Nanobody variants against a DUF1934 protein

The target is a DUF1934 domain-containing protein from Paucilactobacillus.

Target sequence: MAVQVKLKTTIVQDDEKQQFDFDEPGQLVQLQDIYYLRYQEGTKKIPVTFKFDTDGDIYLTRNATNRTRFQFSPNQTFETHYQSEYGLIKLAVKTLKILQEVDFKAGQGKIAIDYQLLSQNQLLGMYQIRLQFNA

Starting nanobody, numbered sequentially along the chain: QVQLQESGGGLVQPGGSLRLSCAASGFSIEISEMSWVRQAPGEGREWVSSIFVPDGDTYYADSVKGRFTIARDNVKNTLYLLMDSLKSDDTAVYYCARRLNLVYDAYSWGQGTQVTVSS

In silico complex, binder last:
């Protein structure tokens, strides 16, 4: 199902605020009971996939040179290996909030994810994802 | 206001040593990926060295391994490049660079400091 994807990411590090906004065509795909939102992000056409699991967990994969694979689960922290240009780096992804207002069959949704990135228990940044898709 | 100010460049003979400094303000170098990048006349920018968060793991281009050392002083919020056994091929403008976040490809750069190794 073709959808329009709007993504806003807000990042706060040392009181410095950064914002990134994307508005891209995408695809909503269902495999069994799991929904996948896929699109290419920005001028570099970075492949992005959101996986919406049946338990409410959300998985985000961005396949840039610096690959990210984050798992979001309410009030949980997951370790991940961040692929940098210079090697693999171990990070912790701490989910503070997930809100989902989705109608997958209608191809519509609004998702809010607030999370922290940490390395060795040191806070690297606060991240807010605001995702909207509409058929 | 984020600022990066390089210093410590100059003219040096082959086999000599220099210490470059990059004073950072407006952010903490302790939680940032920091790098040195150089540009020789008429060339593209060449990555030299990086120090990563907060493990302090260091990475070097093959051309400088064993000769250059990247270091940081978290109290002074200053990045260093200790350069030993300098060669004419090390002649370049050296830039301090900060990666702004781990998700998106965005950097802050200093103005650079000239290193000249005269043969």
């Amino acid at each position: 199902m073709a959808v329009q994807v709007k993504l806003k990411t807000t990042i706060v590090q040392d009181d410095e605020k950064q914002q990134f906004d994307f508005d891209e065509p995408g695809q909503l795909v269902q495999l069994q009971d799991i929904y996948y939102l896929r699109y290419q992000e920005g001028t570099k056409k970075i492949p992005v996939t959101f996986k919406f699991d049946t338990d409410g967990d959300i998985y985000l994969t961005r396949n840039a040179t610096n690959r990210t694979r984050f798992q979001f689960s309410p009030n949980q922290t997951f370790e991940t290996h961040y692929q940098s240009e210079y090697g693999l780096i171990k990070l912790a992804v701490k989910t503070l909030k997930i809100l989902q207002e989705v109608d997958f069959k209608a191809g519509q949704g609004k998702i809010a994810i607030d999370y922290q990135l940490l390395s060795q228990n040191q806070l690297l940044g606060m991240y807010q994802i605001r995702l909207q898709f509409n058929a | 206001q984020v600022q990066l100010q390089e210093s410590g460049g100059g003219l040096v003979q082959p086999g000599g040593s220099l210490r470059l400094s990059c004073a950072a303000s407006g952010f903490s170098i302790e939680i940032s990926e920091m790098s040195w990048v150089r540009q020789a006349p008429g060339e593209g920018r060449e990555w030299v060295s990086s120090i990563f968060v907060p493990d302090g793991d260091t990475y070097y281009a093959d051309s400088v391994k064993g000769r250059f050392t990247i270091a940081r002083d978290n109290v002074k919020n200053t990045l260093y490049l200790l350069m030993d056994s300098l060669k004419s091929d090390d002649t370049a403008v050296y830039y301090c660079a900060r990666r702004l976040n781990l998700v998106y490809d965005a950097y802050s750069w200093g103005q650079g400091t000239q290193v000249t190794v005269s043969s």

All structures and binding effects here are inferred by computation rather than observed in experiments.

What does p.Arg99Phe do to affinity? The binder's Arg99, in the CDR3 loop, only grazes target Asn66 and Tyr82. The swap sharply reduces predicted affinity, so the starting design remains the current lead. The mutant has no reliable bound pose, and the arginine's light contacts do not explain so large a loss.

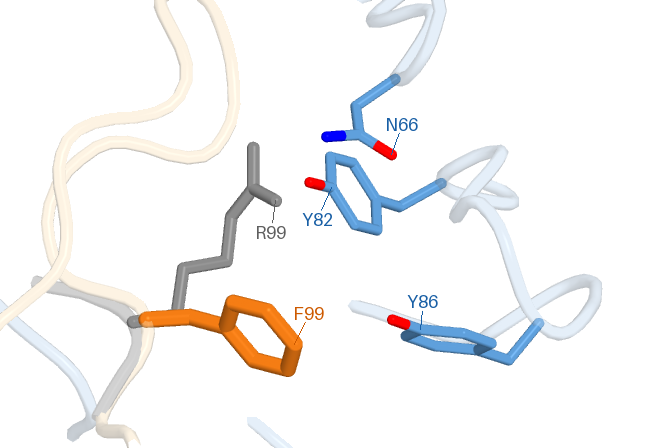
The p.Arg99Phe mutant overlaid on the earlier pose, with the old side chain gray, the new one orange, and target Asn66, Tyr82 and Tyr86 blue. These views use one predicted model apiece and draw its polar contacts as dashes; the text counts only contacts that most of the models share.

Does p.Tyr104Ile reduce affinity? This CDR3 tyrosine hydrogen-bonds to target Thr9 and nestles against the target's Thr9, Ile11, Phe20, Phe22 and Arg62. Yes, predicted affinity falls steeply. No convincing complex emerges, perhaps because isoleucine lacks both the broad ring and the hydroxyl that suit this patch of strands.

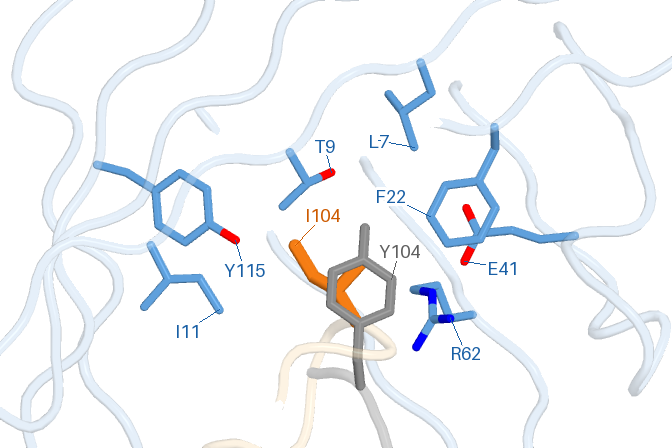
The p.Tyr104Ile swap beside target Thr9, Ile11, Phe22 and Arg62.

Does a mutant with p.Glu30Gln and p.Tyr104Arg retain less affinity than the current lead? Glu30, in CDR1, brushes target Gln122, while binder Tyr104 covers the patch around target Thr9. Yes, it is predicted to retain far less. Its placement is uncertain. A positive charge near target Arg62 may be unwelcome, though the two swaps cannot be separated.

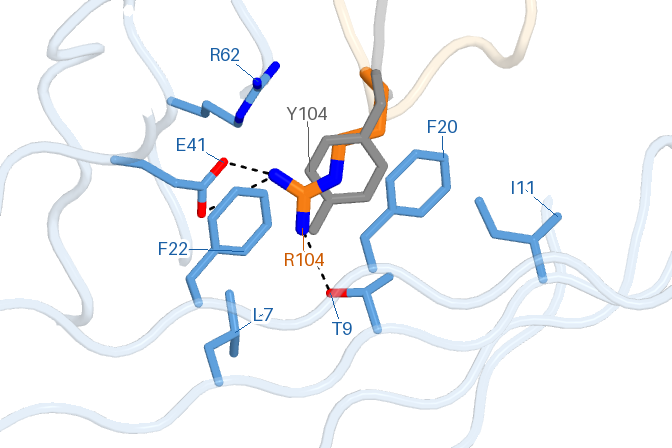
The p.Tyr104Arg swap near target Thr9, Phe20, Glu41 and Arg62.

Is p.Leu100Gly with p.Tyr104Arg better, worse or a tie? Besides the same tyrosine, this replaces a CDR3 leucine whose backbone hydrogen-bonds to target Gln13 and Gln18. Predicted binding is far worse. There is no dependable pose to inspect, but glycine could loosen the loop while arginine brings charge to a largely nonpolar patch.

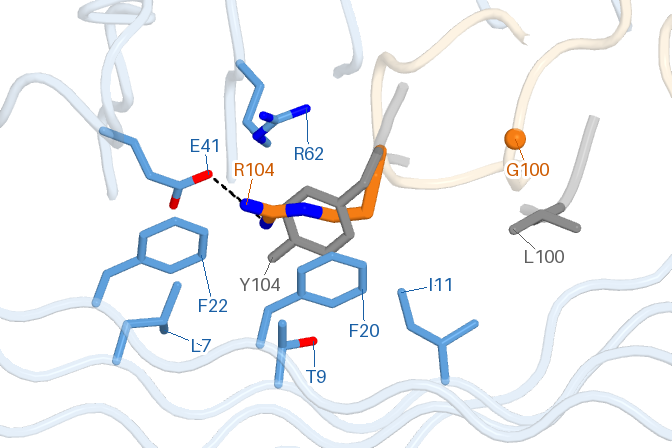
The p.Tyr104Arg and p.Leu100Gly swaps, with target Ile11, Phe20 and Arg62.

What is the expected effect of p.Val103Leu with p.Tyr107Phe? In CDR3, Val103 rests against target Arg62, Phe70 and Tyr127, and its backbone hydrogen-bonds to that arginine. Binder Tyr107 has no consistent partner. Binding is expected to stay about the same, and neither swap is kept. Leucine preserves these contacts except the packing against target Arg62. Binder Ile31 now meets target Asp14, and binder Leu102 gains packing with target Leu117 and a backbone hydrogen bond to target Tyr127. The gains and loss may roughly cancel.

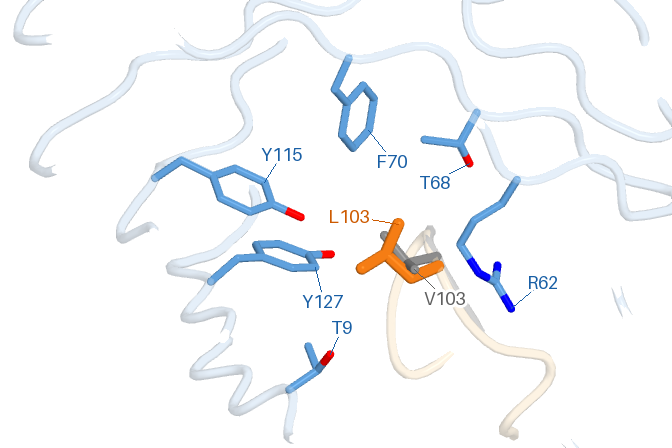
The p.Val103Leu swap among target Arg62, Phe70 and Tyr127.

Is binding stronger or weaker with p.Arg99Val and p.Tyr104Ser? The arginine skims target Asn66 and Tyr82, and the tyrosine's partners include target Phe20 and Phe22. The prediction is much weaker, with no settled pose. Serine is probably too small to replace the ring, although losing the arginine may also contribute.

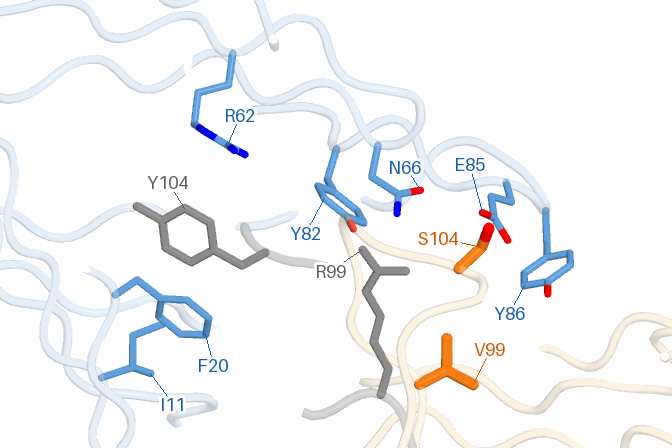
The p.Tyr104Ser and p.Arg99Val swaps overlaid on the earlier pose, with target Phe20, Arg62, Asn66 and Tyr82.

What does p.Tyr104Phe do to affinity? It removes only the hydroxyl from the tyrosine that hydrogen-bonds to target Thr9. Predicted affinity drops a long way. The mutant cannot be placed reliably even with its ring intact, which suggests that the hydroxyl matters and aromatic bulk alone is insufficient.

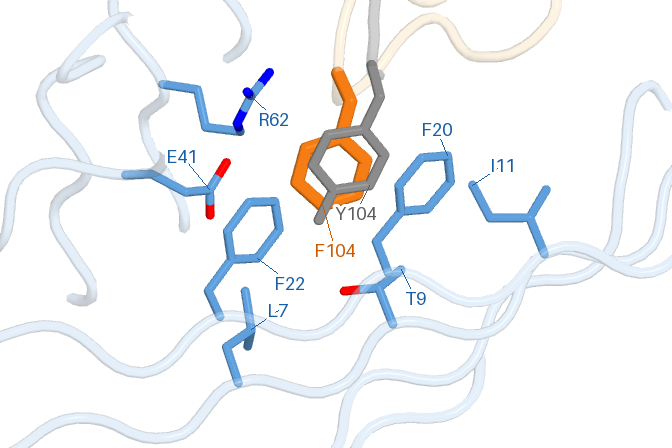
The p.Tyr104Phe swap facing target Thr9, Ile11, Phe20 and Phe22.

Does pairing p.Leu100Asp with p.Tyr104Ser reduce affinity? The leucine's backbone bonds to target Gln13 and Gln18, and the tyrosine bonds to target Thr9. Yes, predicted affinity is lower. The binding geometry is unclear, but serine's hydroxyl sits close to the backbone and probably cannot reach as far as tyrosine's.

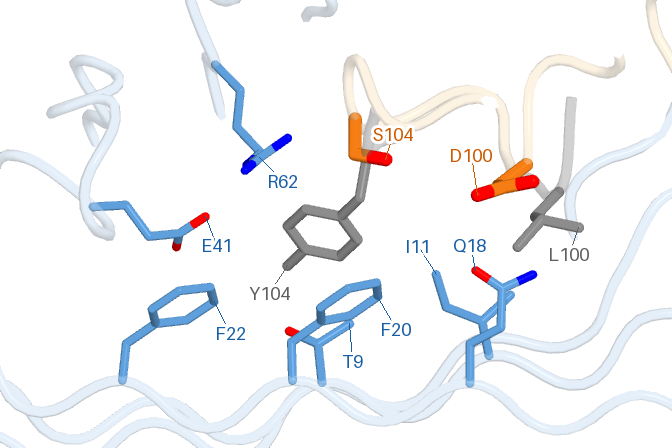
The p.Tyr104Ser and p.Leu100Asp swaps, with target Thr9, Gln18 and Phe20.

Does the p.Ile31Thr mutant retain less affinity than the current lead? Ile31, in CDR1, leans on target Gln122. No, predicted affinity is about equal, and the swap is set aside. Threonine hydrogen-bonds to target Asp14, which also gains a salt bridge from binder Arg98, while binder Glu33 hydrogen-bonds to target Tyr86. These polar links may only repay the cost of lost packing and displaced water.

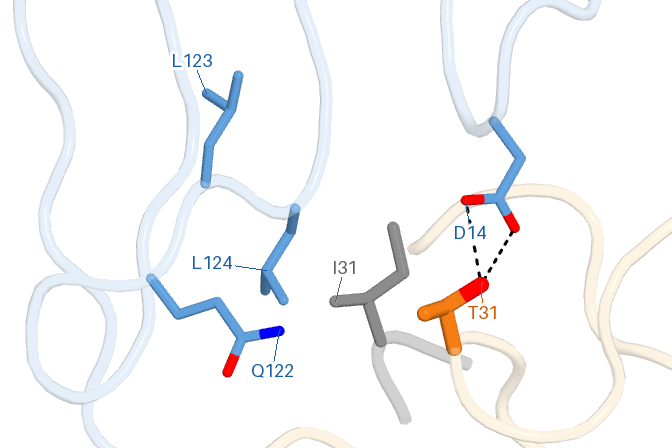
The p.Ile31Thr swap near target Asp14, Gln122 and Leu124.

Is p.Leu100Asp alone better, worse or a tie? The leucine holds target Gln13 and Gln18 through its backbone. Predicted binding is better, and this mutant becomes the current lead. Both backbone bonds persist, binder Arg99 settles against target Asn66, and binder Val103 loses its packing with target Arg62. Aspartate may suit a spot where leucine has little to bury itself against, though the contacts offer no clear explanation. The result points to p.Tyr104Ser as the liability in their earlier pairing.

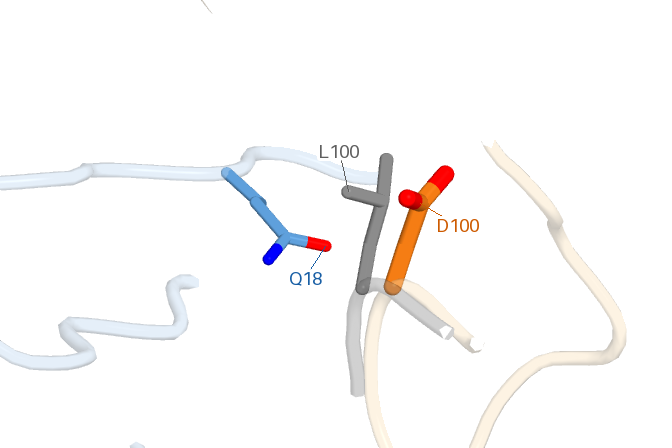
The p.Leu100Asp swap beside target Gln18.

What effect should we expect from adding p.Ala106Thr? This CDR3 alanine makes no lasting contact with the target. The swap is expected to enhance binding and joins the current lead. Threonine just reaches target Phe20, so its extra bulk may help, although so faint a contact is thin evidence.

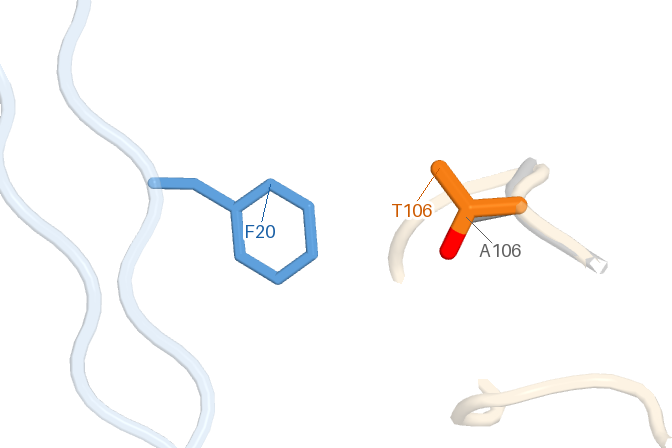
The p.Ala106Thr swap next to target Phe20.

Do p.Arg98Leu and p.Tyr104Lys together make binding stronger or weaker? Arg98, in CDR3, forms a salt bridge with target Glu16, and the tyrosine occupies the patch around target Thr9. Computed binding is far weaker, and no trustworthy pose appears. Leucine cannot form the bridge and lysine lacks the ring and hydroxyl, so either could be responsible.

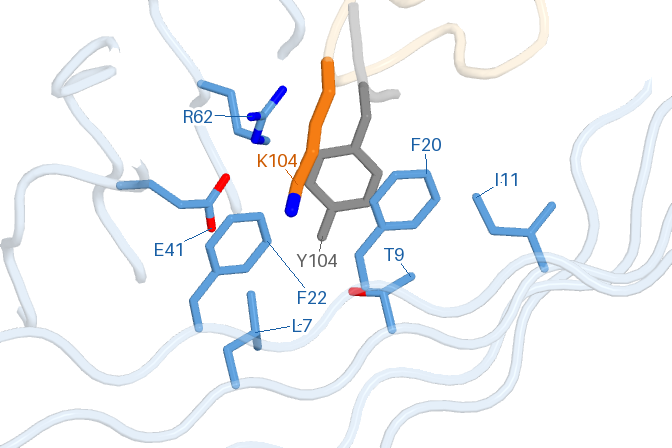
The p.Tyr104Lys swap overlaid on the earlier pose, with target Thr9, Phe20 and Arg62.

What do p.Arg99Ile and p.Asn101Trp do to affinity? In the current lead's CDR3, Arg99 touches target Asn66 and hydrogen-bonds to target Tyr82, while Asn101 touches target Ile11 and hydrogen-bonds to target Gln18. Together the swaps greatly reduce predicted affinity. With the pose unresolved, lost hydrogen bonds and crowding by tryptophan are both plausible causes.

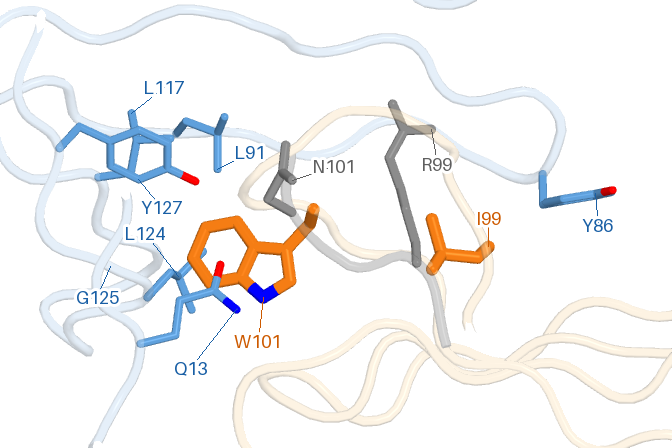
The p.Asn101Trp and p.Arg99Ile swaps overlaid on the earlier pose, with target Gln13, Tyr86, Leu117 and Tyr127.

Does p.Glu33Ile reduce affinity? Glu33, in CDR1, makes only glancing contact with target Tyr86. No, it raises predicted affinity and is carried forward. Isoleucine lightly touches target Tyr86 and Ile89. In CDR2, Phe52 trades target Ser84 and Tyr86 for target Ser119 and Leu124, and binder Pro54 takes over from Val53 against that leucine. A nonpolar side chain probably suits these hydrophobic neighbors better than a charged one.

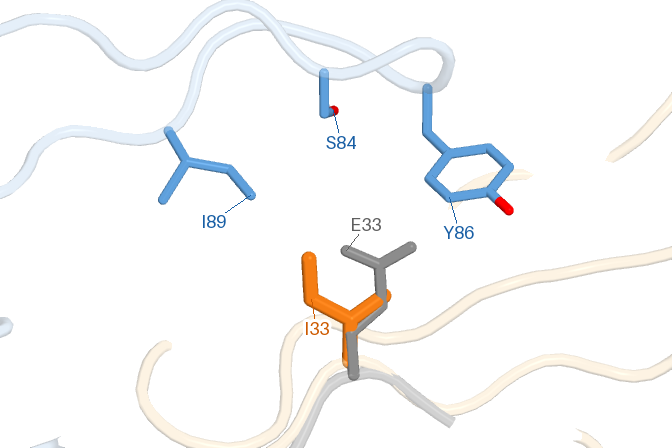
The p.Glu33Ile swap beside target Ser84, Tyr86 and Ile89.

Does a mutant with p.Ser32Tyr and p.Asp55Thr retain less affinity than the current lead? Ser32, in CDR1, has no regular target partner, and Asp55, in CDR2, grazes target Gln120. No, it is predicted to hold more, and both swaps are kept. The tyrosine lies against target Gln13 and hydrogen-bonds to it, while the threonine sits snugly against target Gln120. Either or both could account for the gain.

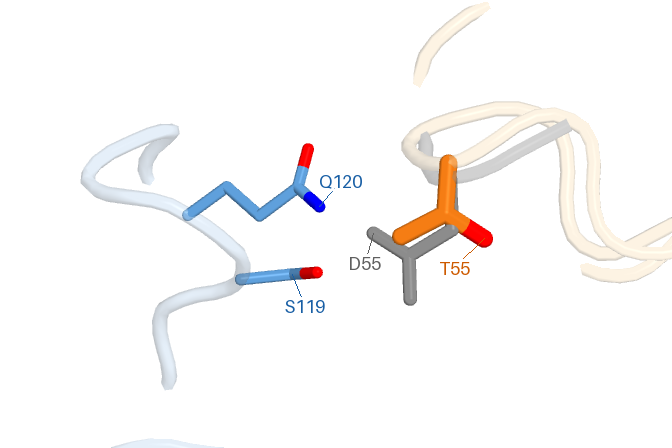
The p.Asp55Thr swap near target Ser119 and Gln120.

The best design overall carries p.Ser32Tyr, p.Glu33Ile, p.Asp55Thr, p.Leu100Asp and p.Ala106Thr. It is predicted to bind far better than the start, with a confidently modelled interface.

Final sequence: QVQLQESGGGLVQPGGSLRLSCAASGFSIEIYIMSWVRQAPGEGREWVSSIFVPTGDTYYADSVKGRFTIARDNVKNTLYLLMDSLKSDDTAVYYCARRDNLVYDTYSWGQGTQVTVSS

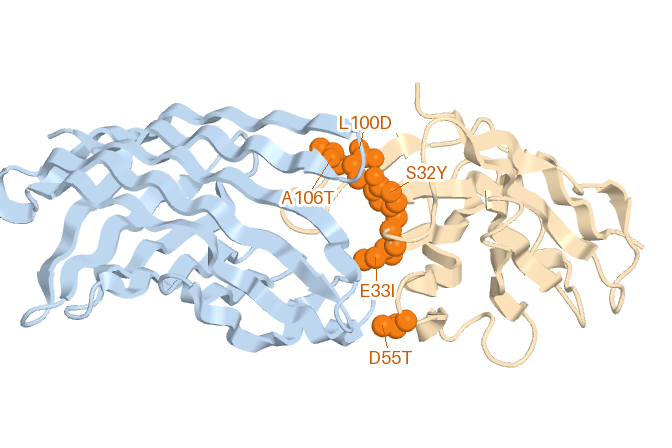
The final complex, with the target pale blue, the binder pale orange and side chains that differ from the start as orange spheres.

Against this target, the predictions favor a CDR3 built around Tyr104, with its ring against the target's Ile11, Phe20 and Phe22 and a hydrogen bond to target Thr9. Nonpolar binder residues 102 and 103 cover target Tyr82, Leu91, Leu117 and Tyr127. Binder Asp100 and Asn101 supply hydrogen bonds to target glutamines, and threonine is preferred to alanine at binder position 106. The binder's Arg98, Arg99 and Asp105 meet opposite charges on target Glu16, Glu85 and Lys44, respectively.

Outside CDR3, the favored design surrounds target Tyr86 with binder Trp47, Ser50 and Tyr59, and covers target Ile89 and Leu124 with the binder's nonpolar Ile31, Ile33, Phe52 and Pro54. Binder Tyr32 and Thr55 are favored as a pair.

The predictions argue most strongly against replacing binder Tyr104, even with phenylalanine, and against hydrophobic replacements for binder Arg99. Keeping binder Arg98 and Asn101 also looks prudent, though neither is changed on its own.